# A minibinder for a small secreted Streptomyces protein

The target is a small secreted protein from Streptomyces, possibly just one domain of it. Its binding site is a largely helical surface, with a hydrophobic stretch bordered by polar and charged side chains.

Target sequence: MKKKLATALAGGAALMLALSGCGDDNSEELNTWAKKVCDGVQPQAERIQAANASIQEESSDKAPPKDVKETDSKAFQEMSDAYRKIGSVIDQAGPPAVENGEKKQQDAVKELNSIADSYADLKKQVDKLKTDDQAEFADGLKEVGTQLQKLSGSGSDALKRLEEGEVGEAMRGQASCKAGTGEGAGDDANSGA

Starting minibinder, 91 residues: NSKHRSFFSSFPLFGFRSSWDKQMLFNIYFRVYRFFKNEFEKKKKKKKKKGKSDDDEEEIEELIEEIEEVLPLFNEAMEEMMREARRRQRQ

Folding the sequences together gives this model.
Amino acid sequence: MKKKLATALAGGAALMLALSGCGDDNSEELNTWAKKVCDGVQPQAERIQAANASIQEESSDKAPPKDVKETDSKAFQEMSDAYRKIGSVIDQAGPPAVENGEKKQQDAVKELNSIADSYADLKKQVDKLKTDDQAEFADGLKEVGTQLQKLSGSGSDALKRLEEGEVGEAMRGQASCKAGTGEGAGDDANSGA
Amino acid sequence: NSKHRSFFSSFPLFGFRSSWDKQMLFNIYFRVYRFFKNEFEKKKKKKKKKGKSDDDEEEIEELIEEIEEVLPLFNEAMEEMMREARRRQRQ
Repeated sequence: MKKKLATALAGGAALMLALSGCGDDNSEELNTWAKKVCDGVQPQAERIQAANASIQEESSDKAPPKDVKETDSKAFQEMSDAYRKIGSVIDQAGPPAVENGEKKQQDAVKELNSIADSYADLKKQVDKLKTDDQAEFADGLKEVGTQLQKLSGSGSDALKRLEEGEVGEAMRGQASCKAGTGEGAGDDANSGA
Repeated sequence: NSKHRSFFSSFPLFGFRSSWDKQMLFNIYFRVYRFFKNEFEKKKKKKKKKGKSDDDEEEIEELIEEIEEVLPLFNEAMEEMMREARRRQRQ
């Protein structure tokens, strides 16, 4: 039983397998995978950077709780949407051609969706805050900060495992992963921020 | 200019998340600190002008407690951002 699926996979895999005589087949497959992921992630990294910048730009001591609530709610929504899309990008890219690639990919997608859910919950939490008393709003926002601290300290292990070794090297070779968000970044990449 | 992202240099996805979440946490705790500090300064200034009252003193003490609680959280978030920046700089 010979299927066109094997032809389609052989079309992409045959191009990579046809280059297998070059002695570095794993690198070509990883570079193809890395390009898909990095190109798809770049716009989402830009959304995340813009969300952080919007919060930083609203740094005035005169910003009332209502404006801060709206800004933070919008930023959390953008964070959630961006992490969800990054998870989708990695899911659609399939497993990288490395040992345990399928598990590494699936675990990373699960972690990214969990992060997206956490930011959606932070948005819901901030949306419930009353804004008529500044001290009461600050106390509620402190609680939001506590939940965000849990998120920040929680598992990045799946993303780190996905990017260890050859996968990370392939991704670092992609222009879209070097460029990152495209906005709010620049020659500062040379400084390590 | 800002076209190249330093936080992508070592671990593109892990570096994104680590940098993004730590920056967000710092921003949120900084806002919390500023709101409590602004309220403390406002009530302290009001107490000086109107003289002492038990209600004003209790409110000021409560705000001091909130500031003392959030300040280490804010400082820790800032230190995490700085540790992340040094880690990325070494790569």

The binder lays its first helix along the site, with its N-terminal loop at one end and its second helix reaching the other. All structures and effects on binding described here come from computed models of the complex, not from measurements.

## Round 1: p.Ser9Lys

The mutation p.Ser9Lys is predicted to be neutral. Ser9, in the binder's loop, only grazes target Arg172, and lysine finds no lasting partner, so there seems little to gain or lose. The starting sequence remains the best design so far.

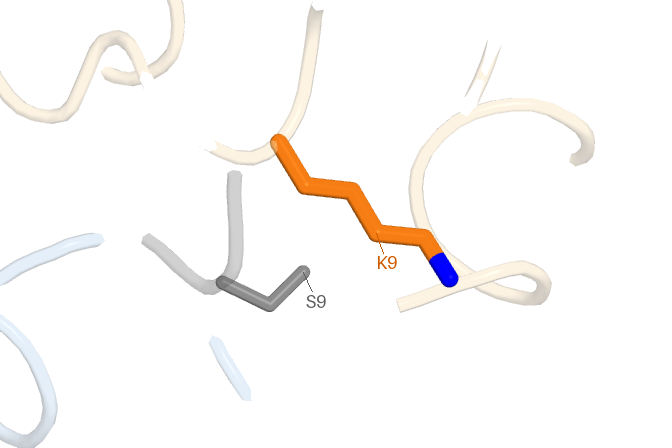
Close-up of p.Ser9Lys with the old binder superposed on the new pose, the old side chain gray and the new one orange; target residues, otherwise blue, are too distant to be drawn. Throughout, dashed lines are the polar contacts of just the one model drawn; only those that persist from model to model count as bonds in the text.

## Round 2: p.Leu13Pro/p.Asp21Glu

Together, p.Leu13Pro/p.Asp21Glu give a predicted gain. In the first helix, Asp21 hydrogen-bonds to target Tyr83 and Tyr119, whereas glutamate, one methylene longer, bonds to Tyr119 and Ser152. In the loop, proline keeps leucine's contacts with target Glu163 and Met171 but gives up Val41, Leu159 and a backbone hydrogen bond to Glu163.

The binder settles into a different position. Glutamate's reach may suit these hydroxyl groups, and proline may stiffen the loop, but the effects cannot be separated. Both mutations are carried forward.

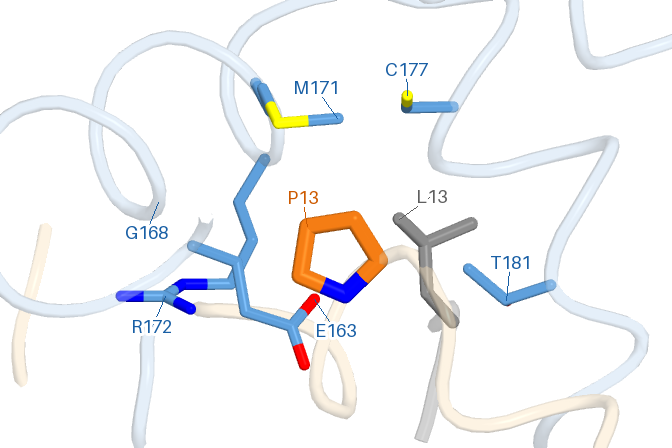
The p.Leu13Pro site near target Glu163, Met171, Arg172 and Cys177, with the old binder superposed on the new pose.

## Round 3: p.Leu25Phe/p.Leu63Ala

The pair p.Leu25Phe/p.Leu63Ala is predicted to be strongly deleterious. Leu25, in the first helix, lies against target Gly145, Leu148 and Gln149. Phenylalanine loses Leu148, the binder moves, and its Tyr29 no longer hydrogen-bonds to the target backbone at Gly145 and Thr146.

The ring may be too bulky for such closely approaching helices. However, alanine also removes a glancing contact between Leu63, in the second helix, and target Ala135, and could weaken the binder's own fold. Neither mutation is kept.

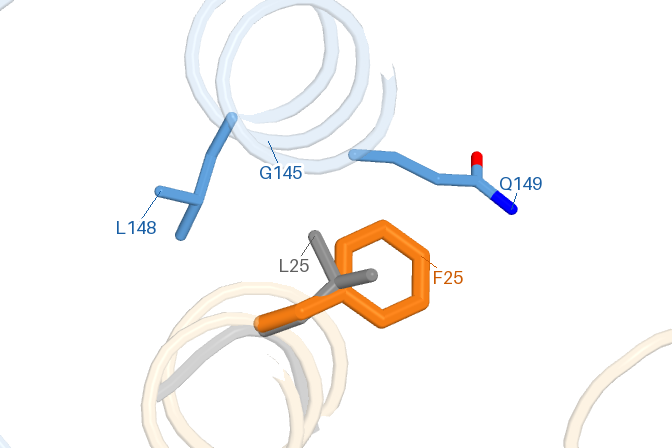
The p.Leu25Phe site with target Gly145, Leu148 and Gln149.

## Round 4: p.Trp20Leu

With p.Trp20Leu, predicted binding is essentially unchanged. Leucine meets the same target residues from the first helix as tryptophan does: Ile48, Gln49 and Asn52. A smaller hydrophobic side chain apparently covers this patch adequately, but offers no advantage, and Trp20 stays.

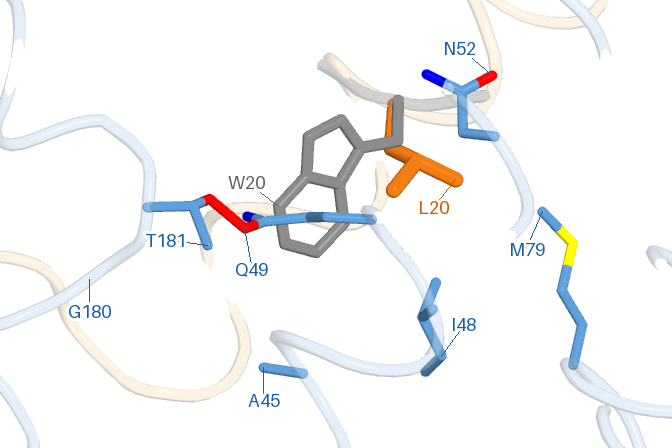
The p.Trp20Leu site with target Ile48, Gln49, Asn52 and their neighbors.

## Round 5: p.Glu21Arg/p.Gln23Trp

The p.Glu21Arg/p.Gln23Trp variant is a poorer predicted binder than the best design so far. Arginine still bonds to target Ser152 but loses Tyr119, as does binder Met24. Nearby on the first helix, tryptophan replaces Gln23's hydrogen bond to target Asn52 with packing against Asn52 and Gln56.

Arginine cannot accept a hydrogen bond from tyrosine as a carboxylate can, which may contribute. Either mutation could be responsible, and both are dropped.

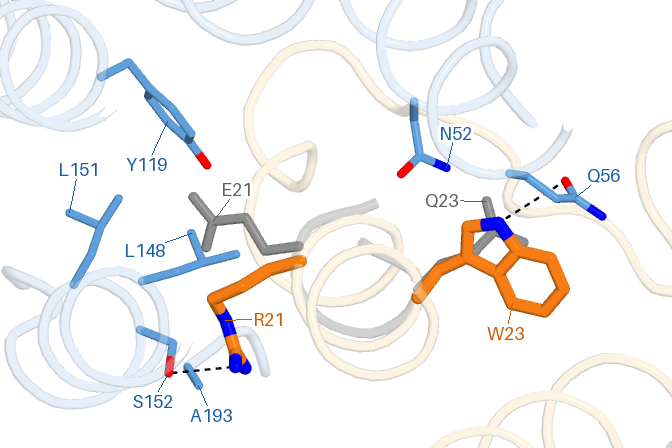
The p.Glu21Arg/p.Gln23Trp sites with target Asn52, Gln56, Tyr119 and Ser152.

## Round 6: p.Arg5Tyr/p.Val32Leu

Combining p.Arg5Tyr/p.Val32Leu produces a large predicted loss. Val32, in the first helix, nestles among target Ala138, Leu141 and Lys142. Leucine loses Ala138 and the binder is displaced, suggesting that the longer side chain fits poorly. Neither residue at loop position 5 holds a persistent contact here, although that does not rule out an effect. The pair is discarded.

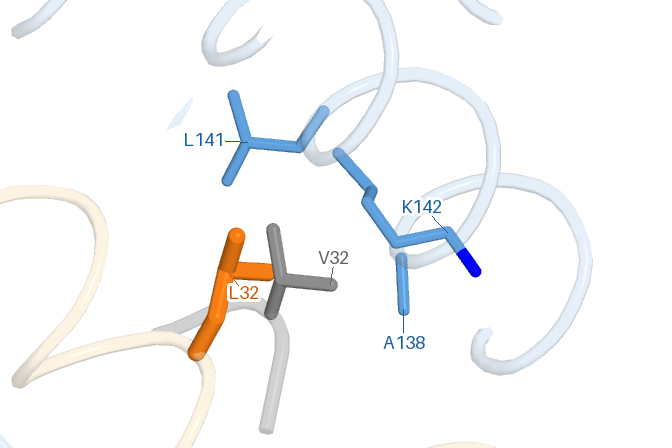
The p.Val32Leu site with target Ala138, Leu141 and Lys142.

## Round 7: p.Arg31Trp/p.Leu63Pro

The mutations p.Arg31Trp/p.Leu63Pro are predicted to be deleterious. From the first helix, Arg31 forms a salt bridge with target Asp72 and hydrogen bonds to Ser59 and the Ile55 backbone. Tryptophan instead bonds to the target's Ala63 backbone and lies against a patch including Pro65, Val68 and Phe137, which binder Phe35 now loses.

The new ring thus seems to crowd out a neighbor. Proline at binder position 63 may also distort the second helix, so the cause is unresolved, and neither is retained.

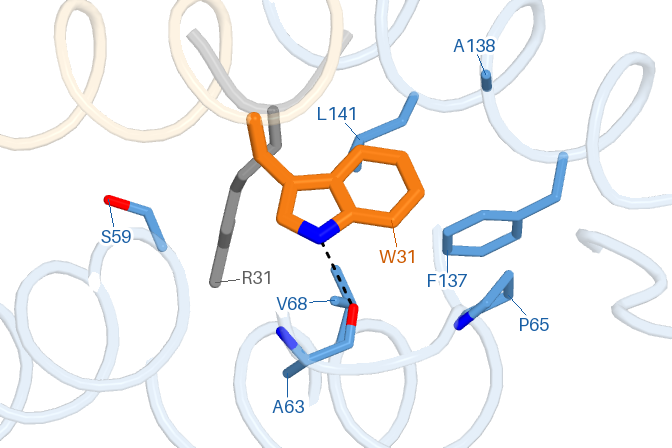
The p.Arg31Trp site with target Ser59, Ala63, Pro65, Val68 and Phe137.

## Round 8: p.Pro12Ala

The mutation p.Pro12Ala brings neither a predicted gain nor a loss. Both side chains merely brush target Glu163. The loop rearranges, bringing binder Ser10 against target Arg172 and binder Phe14 against target Leu162, with no evident benefit. Pro12 is retained.

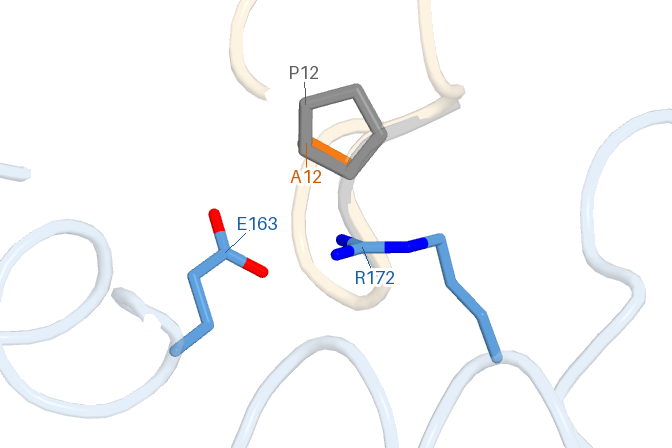
The p.Pro12Ala site with target Glu163 and Arg172.

## Round 9: p.Ser9Asn

The p.Ser9Asn variant is predicted to bind about as well as the best design so far. Like lysine, asparagine loses serine's faint contact with target Arg172 and establishes no replacement. Binder Phe8 picks up target Lys178, but this appears to add little, and Ser9 stays.

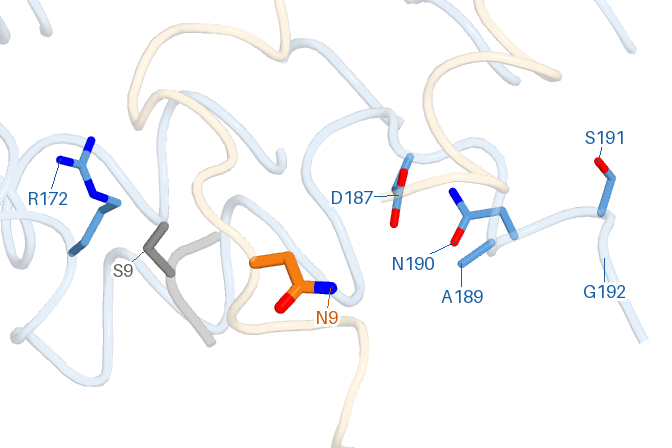
The p.Ser9Asn site with target Arg172 and C-terminal residues including Asp187 and Asn190.

## Round 10: p.Phe8Glu/p.Asn27Ile

For p.Phe8Glu/p.Asn27Ile, the prediction is neutral. Loop position 8 has no stable partner with either side chain. On the first helix, Asn27 touches target Gln56 and Ser59, while isoleucine touches Ile55 and Ser59. The more hydrophobic contact brings no net advantage in this pairing, which is set aside.

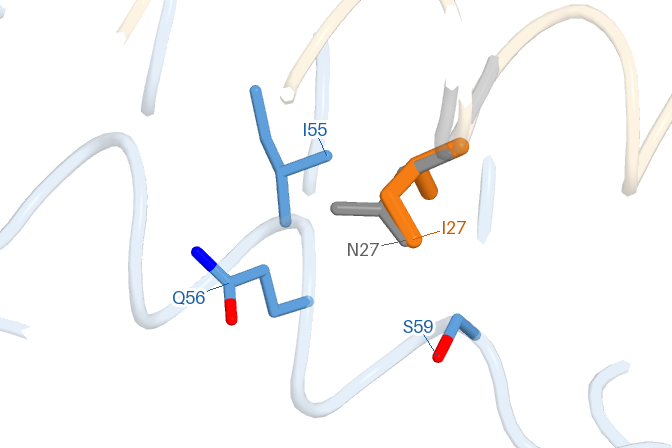
The p.Asn27Ile site with target Ile55, Gln56 and Ser59.

## Round 11: p.Phe16Leu

Introducing p.Phe16Leu leaves predicted binding much the same. Phe16, at the start of the first helix, rests against target Ala45 and Tyr83, and leucine holds neither. Binder Pro13 meanwhile trades target Glu163 for Val41. The contacts do not clearly explain why losing the ring is tolerated, and the mutation is not adopted.

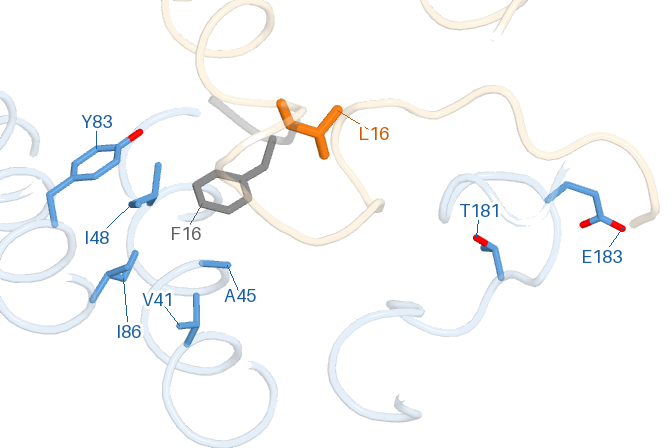
The p.Phe16Leu site with target Val41, Ala45, Ile48, Tyr83 and Ile86.

## Round 12: p.Arg5Gln/p.Leu25Phe

The p.Arg5Gln/p.Leu25Phe variant is a much poorer predicted binder. Gln5, in the loop, only skims target Arg172, while Phe25 again keeps target Gly145 and Gln149 but loses Leu148. Phenylalanine has now accompanied a large loss with different partner mutations, which points to a poor fit of the ring without isolating it. Both changes are dropped.

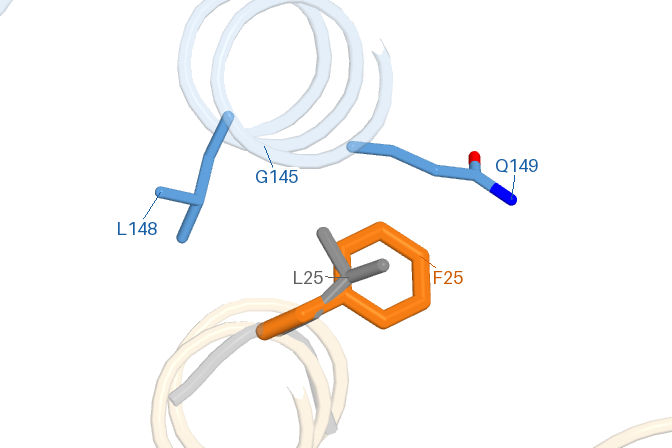
The p.Leu25Phe site beside target Gly145, Leu148 and Gln149.

## Round 13: p.Glu66Lys

The charge reversal p.Glu66Lys is predicted to be beneficial. Glu66, on the second helix, forms a salt bridge with target Lys142 but also sits close to the negatively charged Asp139. Lysine pairs with Asp139 instead, while target Lys142 still has binder Glu69 as a partner.

The likely explanation is that a repulsion becomes an attraction, leaving both target charges matched. This single mutation joins p.Leu13Pro/p.Asp21Glu in the best design so far.

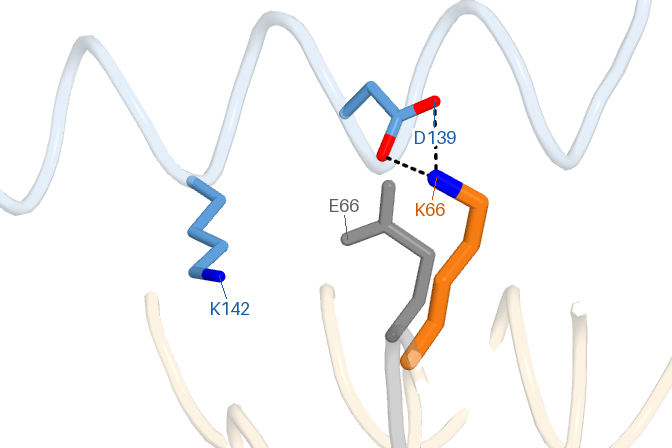
The p.Glu66Lys site with target Asp139 and Lys142.

## Round 14: p.Asn1Ser

At the N-terminus, p.Asn1Ser is predicted to make no appreciable difference. Neither residue engages the target consistently, as might be expected at a free chain end. Asn1 remains.

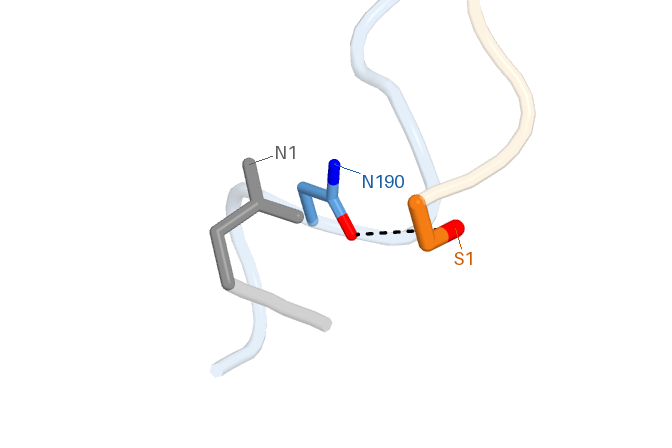
The p.Asn1Ser site near target Asn190, with the old binder superposed on the new pose.

## Round 15: p.Ser2Asn/p.Leu25Val

The pair p.Ser2Asn/p.Leu25Val is predicted to be neutral. Loop position 2 stays unengaged. Valine at binder position 25 gives up target Gly145 but keeps Gln149 and Leu148, the contact that phenylalanine loses. This suggests that the site accepts a smaller aliphatic side chain more readily than a ring. The best design so far is unchanged.

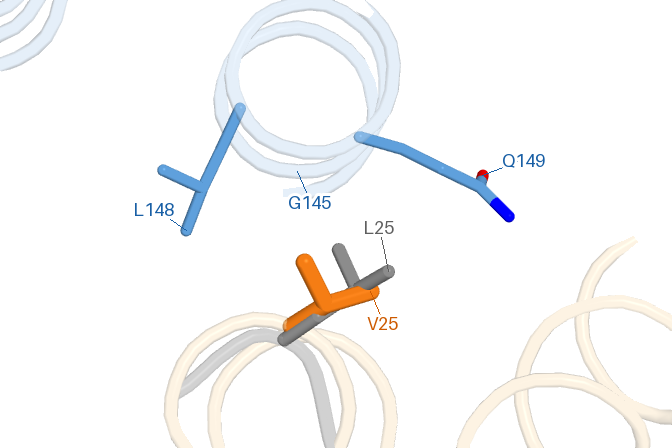
The p.Leu25Val site with target Gly145, Leu148 and Gln149.

## Round 16: p.Phe8Tyr/p.Phe14Val

With p.Phe8Tyr/p.Phe14Val, the design is a comparable predicted binder. Phe14 reaches from the loop into a mostly hydrophobic patch of target Val41, Ile90, Leu159, Leu162, Glu163 and Met171, whereas valine touches only Leu159, Lys160 and Glu163. Binder Phe11 moves onto target Val41 and Met171, which may compensate. Binder position 8 remains peripheral, and neither mutation is kept.

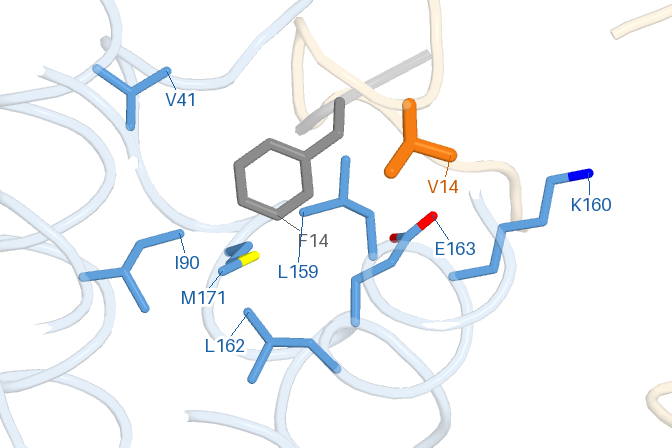
The p.Phe14Val site with target Val41, Ile90, Leu159, Lys160, Leu162, Glu163 and Met171.

## Round 17: p.Arg34Glu

The charge reversal p.Arg34Glu is predicted to be neutral. Arg34, on the first helix, hydrogen-bonds to the backbone of target Asp61, while glutamate forms a salt bridge with neighboring Lys62. Binder Arg31 also rearranges, exchanging its polar bonds to target Ile55, Ser59 and Asp72 for contacts with Lys62 and the Ala63 backbone. These changes may cancel out, and Arg34 stays.

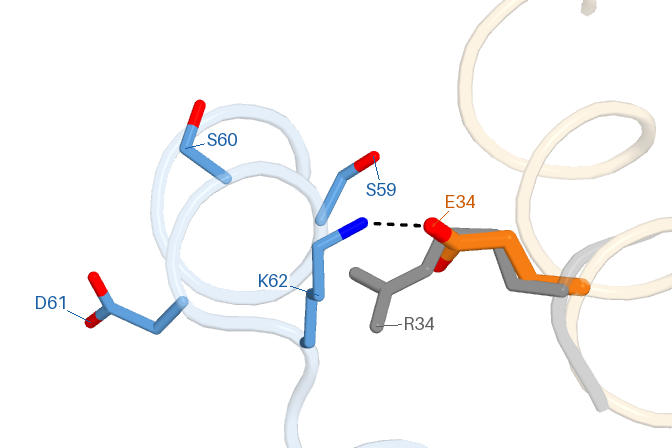
The p.Arg34Glu site with target Ser59, Ser60, Asp61 and Lys62.

## The final design: p.Leu13Pro/p.Asp21Glu/p.Glu66Lys

The best design overall comes from round 13. It is a better predicted binder than the starting sequence, and its interface is modelled with confidence.

Final sequence: NSKHRSFFSSFPPFGFRSSWEKQMLFNIYFRVYRFFKNEFEKKKKKKKKKGKSDDDEEEIEELIEKIEEVLPLFNEAMEEMMREARRRQRQ

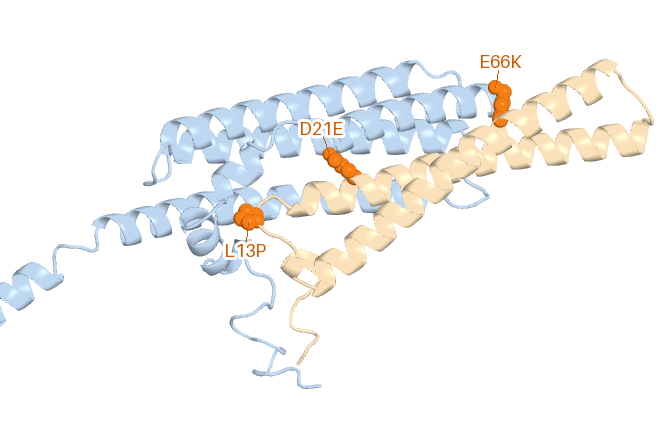
The whole final complex, with the target pale blue, the binder pale orange and the side chains of p.Leu13Pro/p.Asp21Glu/p.Glu66Lys as orange spheres.

## What this target wants from a binder

The predictions favor a helix with a closely fitted hydrophobic face. Binder Met24 lies against target Phe76, Met79 and Leu148, and binder Ile28, Phe35 and Phe36 extend that face, although none of these is tested by mutation. Binder position 20 accepts tryptophan or leucine, position 25 leucine or valine, and position 32 appears suited to valine. Much of the loop tolerates substitution, with a phenylalanine at 14 or 11 able to cover target Val41 and Met171.

Around this face, the models favor matched polar partners. The clearest case is binder Lys66 opposite target Asp139, alongside binder Glu69 opposite target Lys142. Binder Glu21, bonding to target Tyr119, is favored in combination with Pro13.

The predictions argue against an acidic residue at binder position 66 and against phenylalanine at 25. They also disfavor leucine at 32, tryptophan at 31 with proline at 63, and arginine at 21 with tryptophan at 23. Except at position 66, these warnings rest on paired mutations, and replacing binder Arg5, which touches target Thr181 in the final model, may contribute to some of the large losses. Overall, the predictions favor keeping the hydrophobic face compact and complementing the charges at its rim.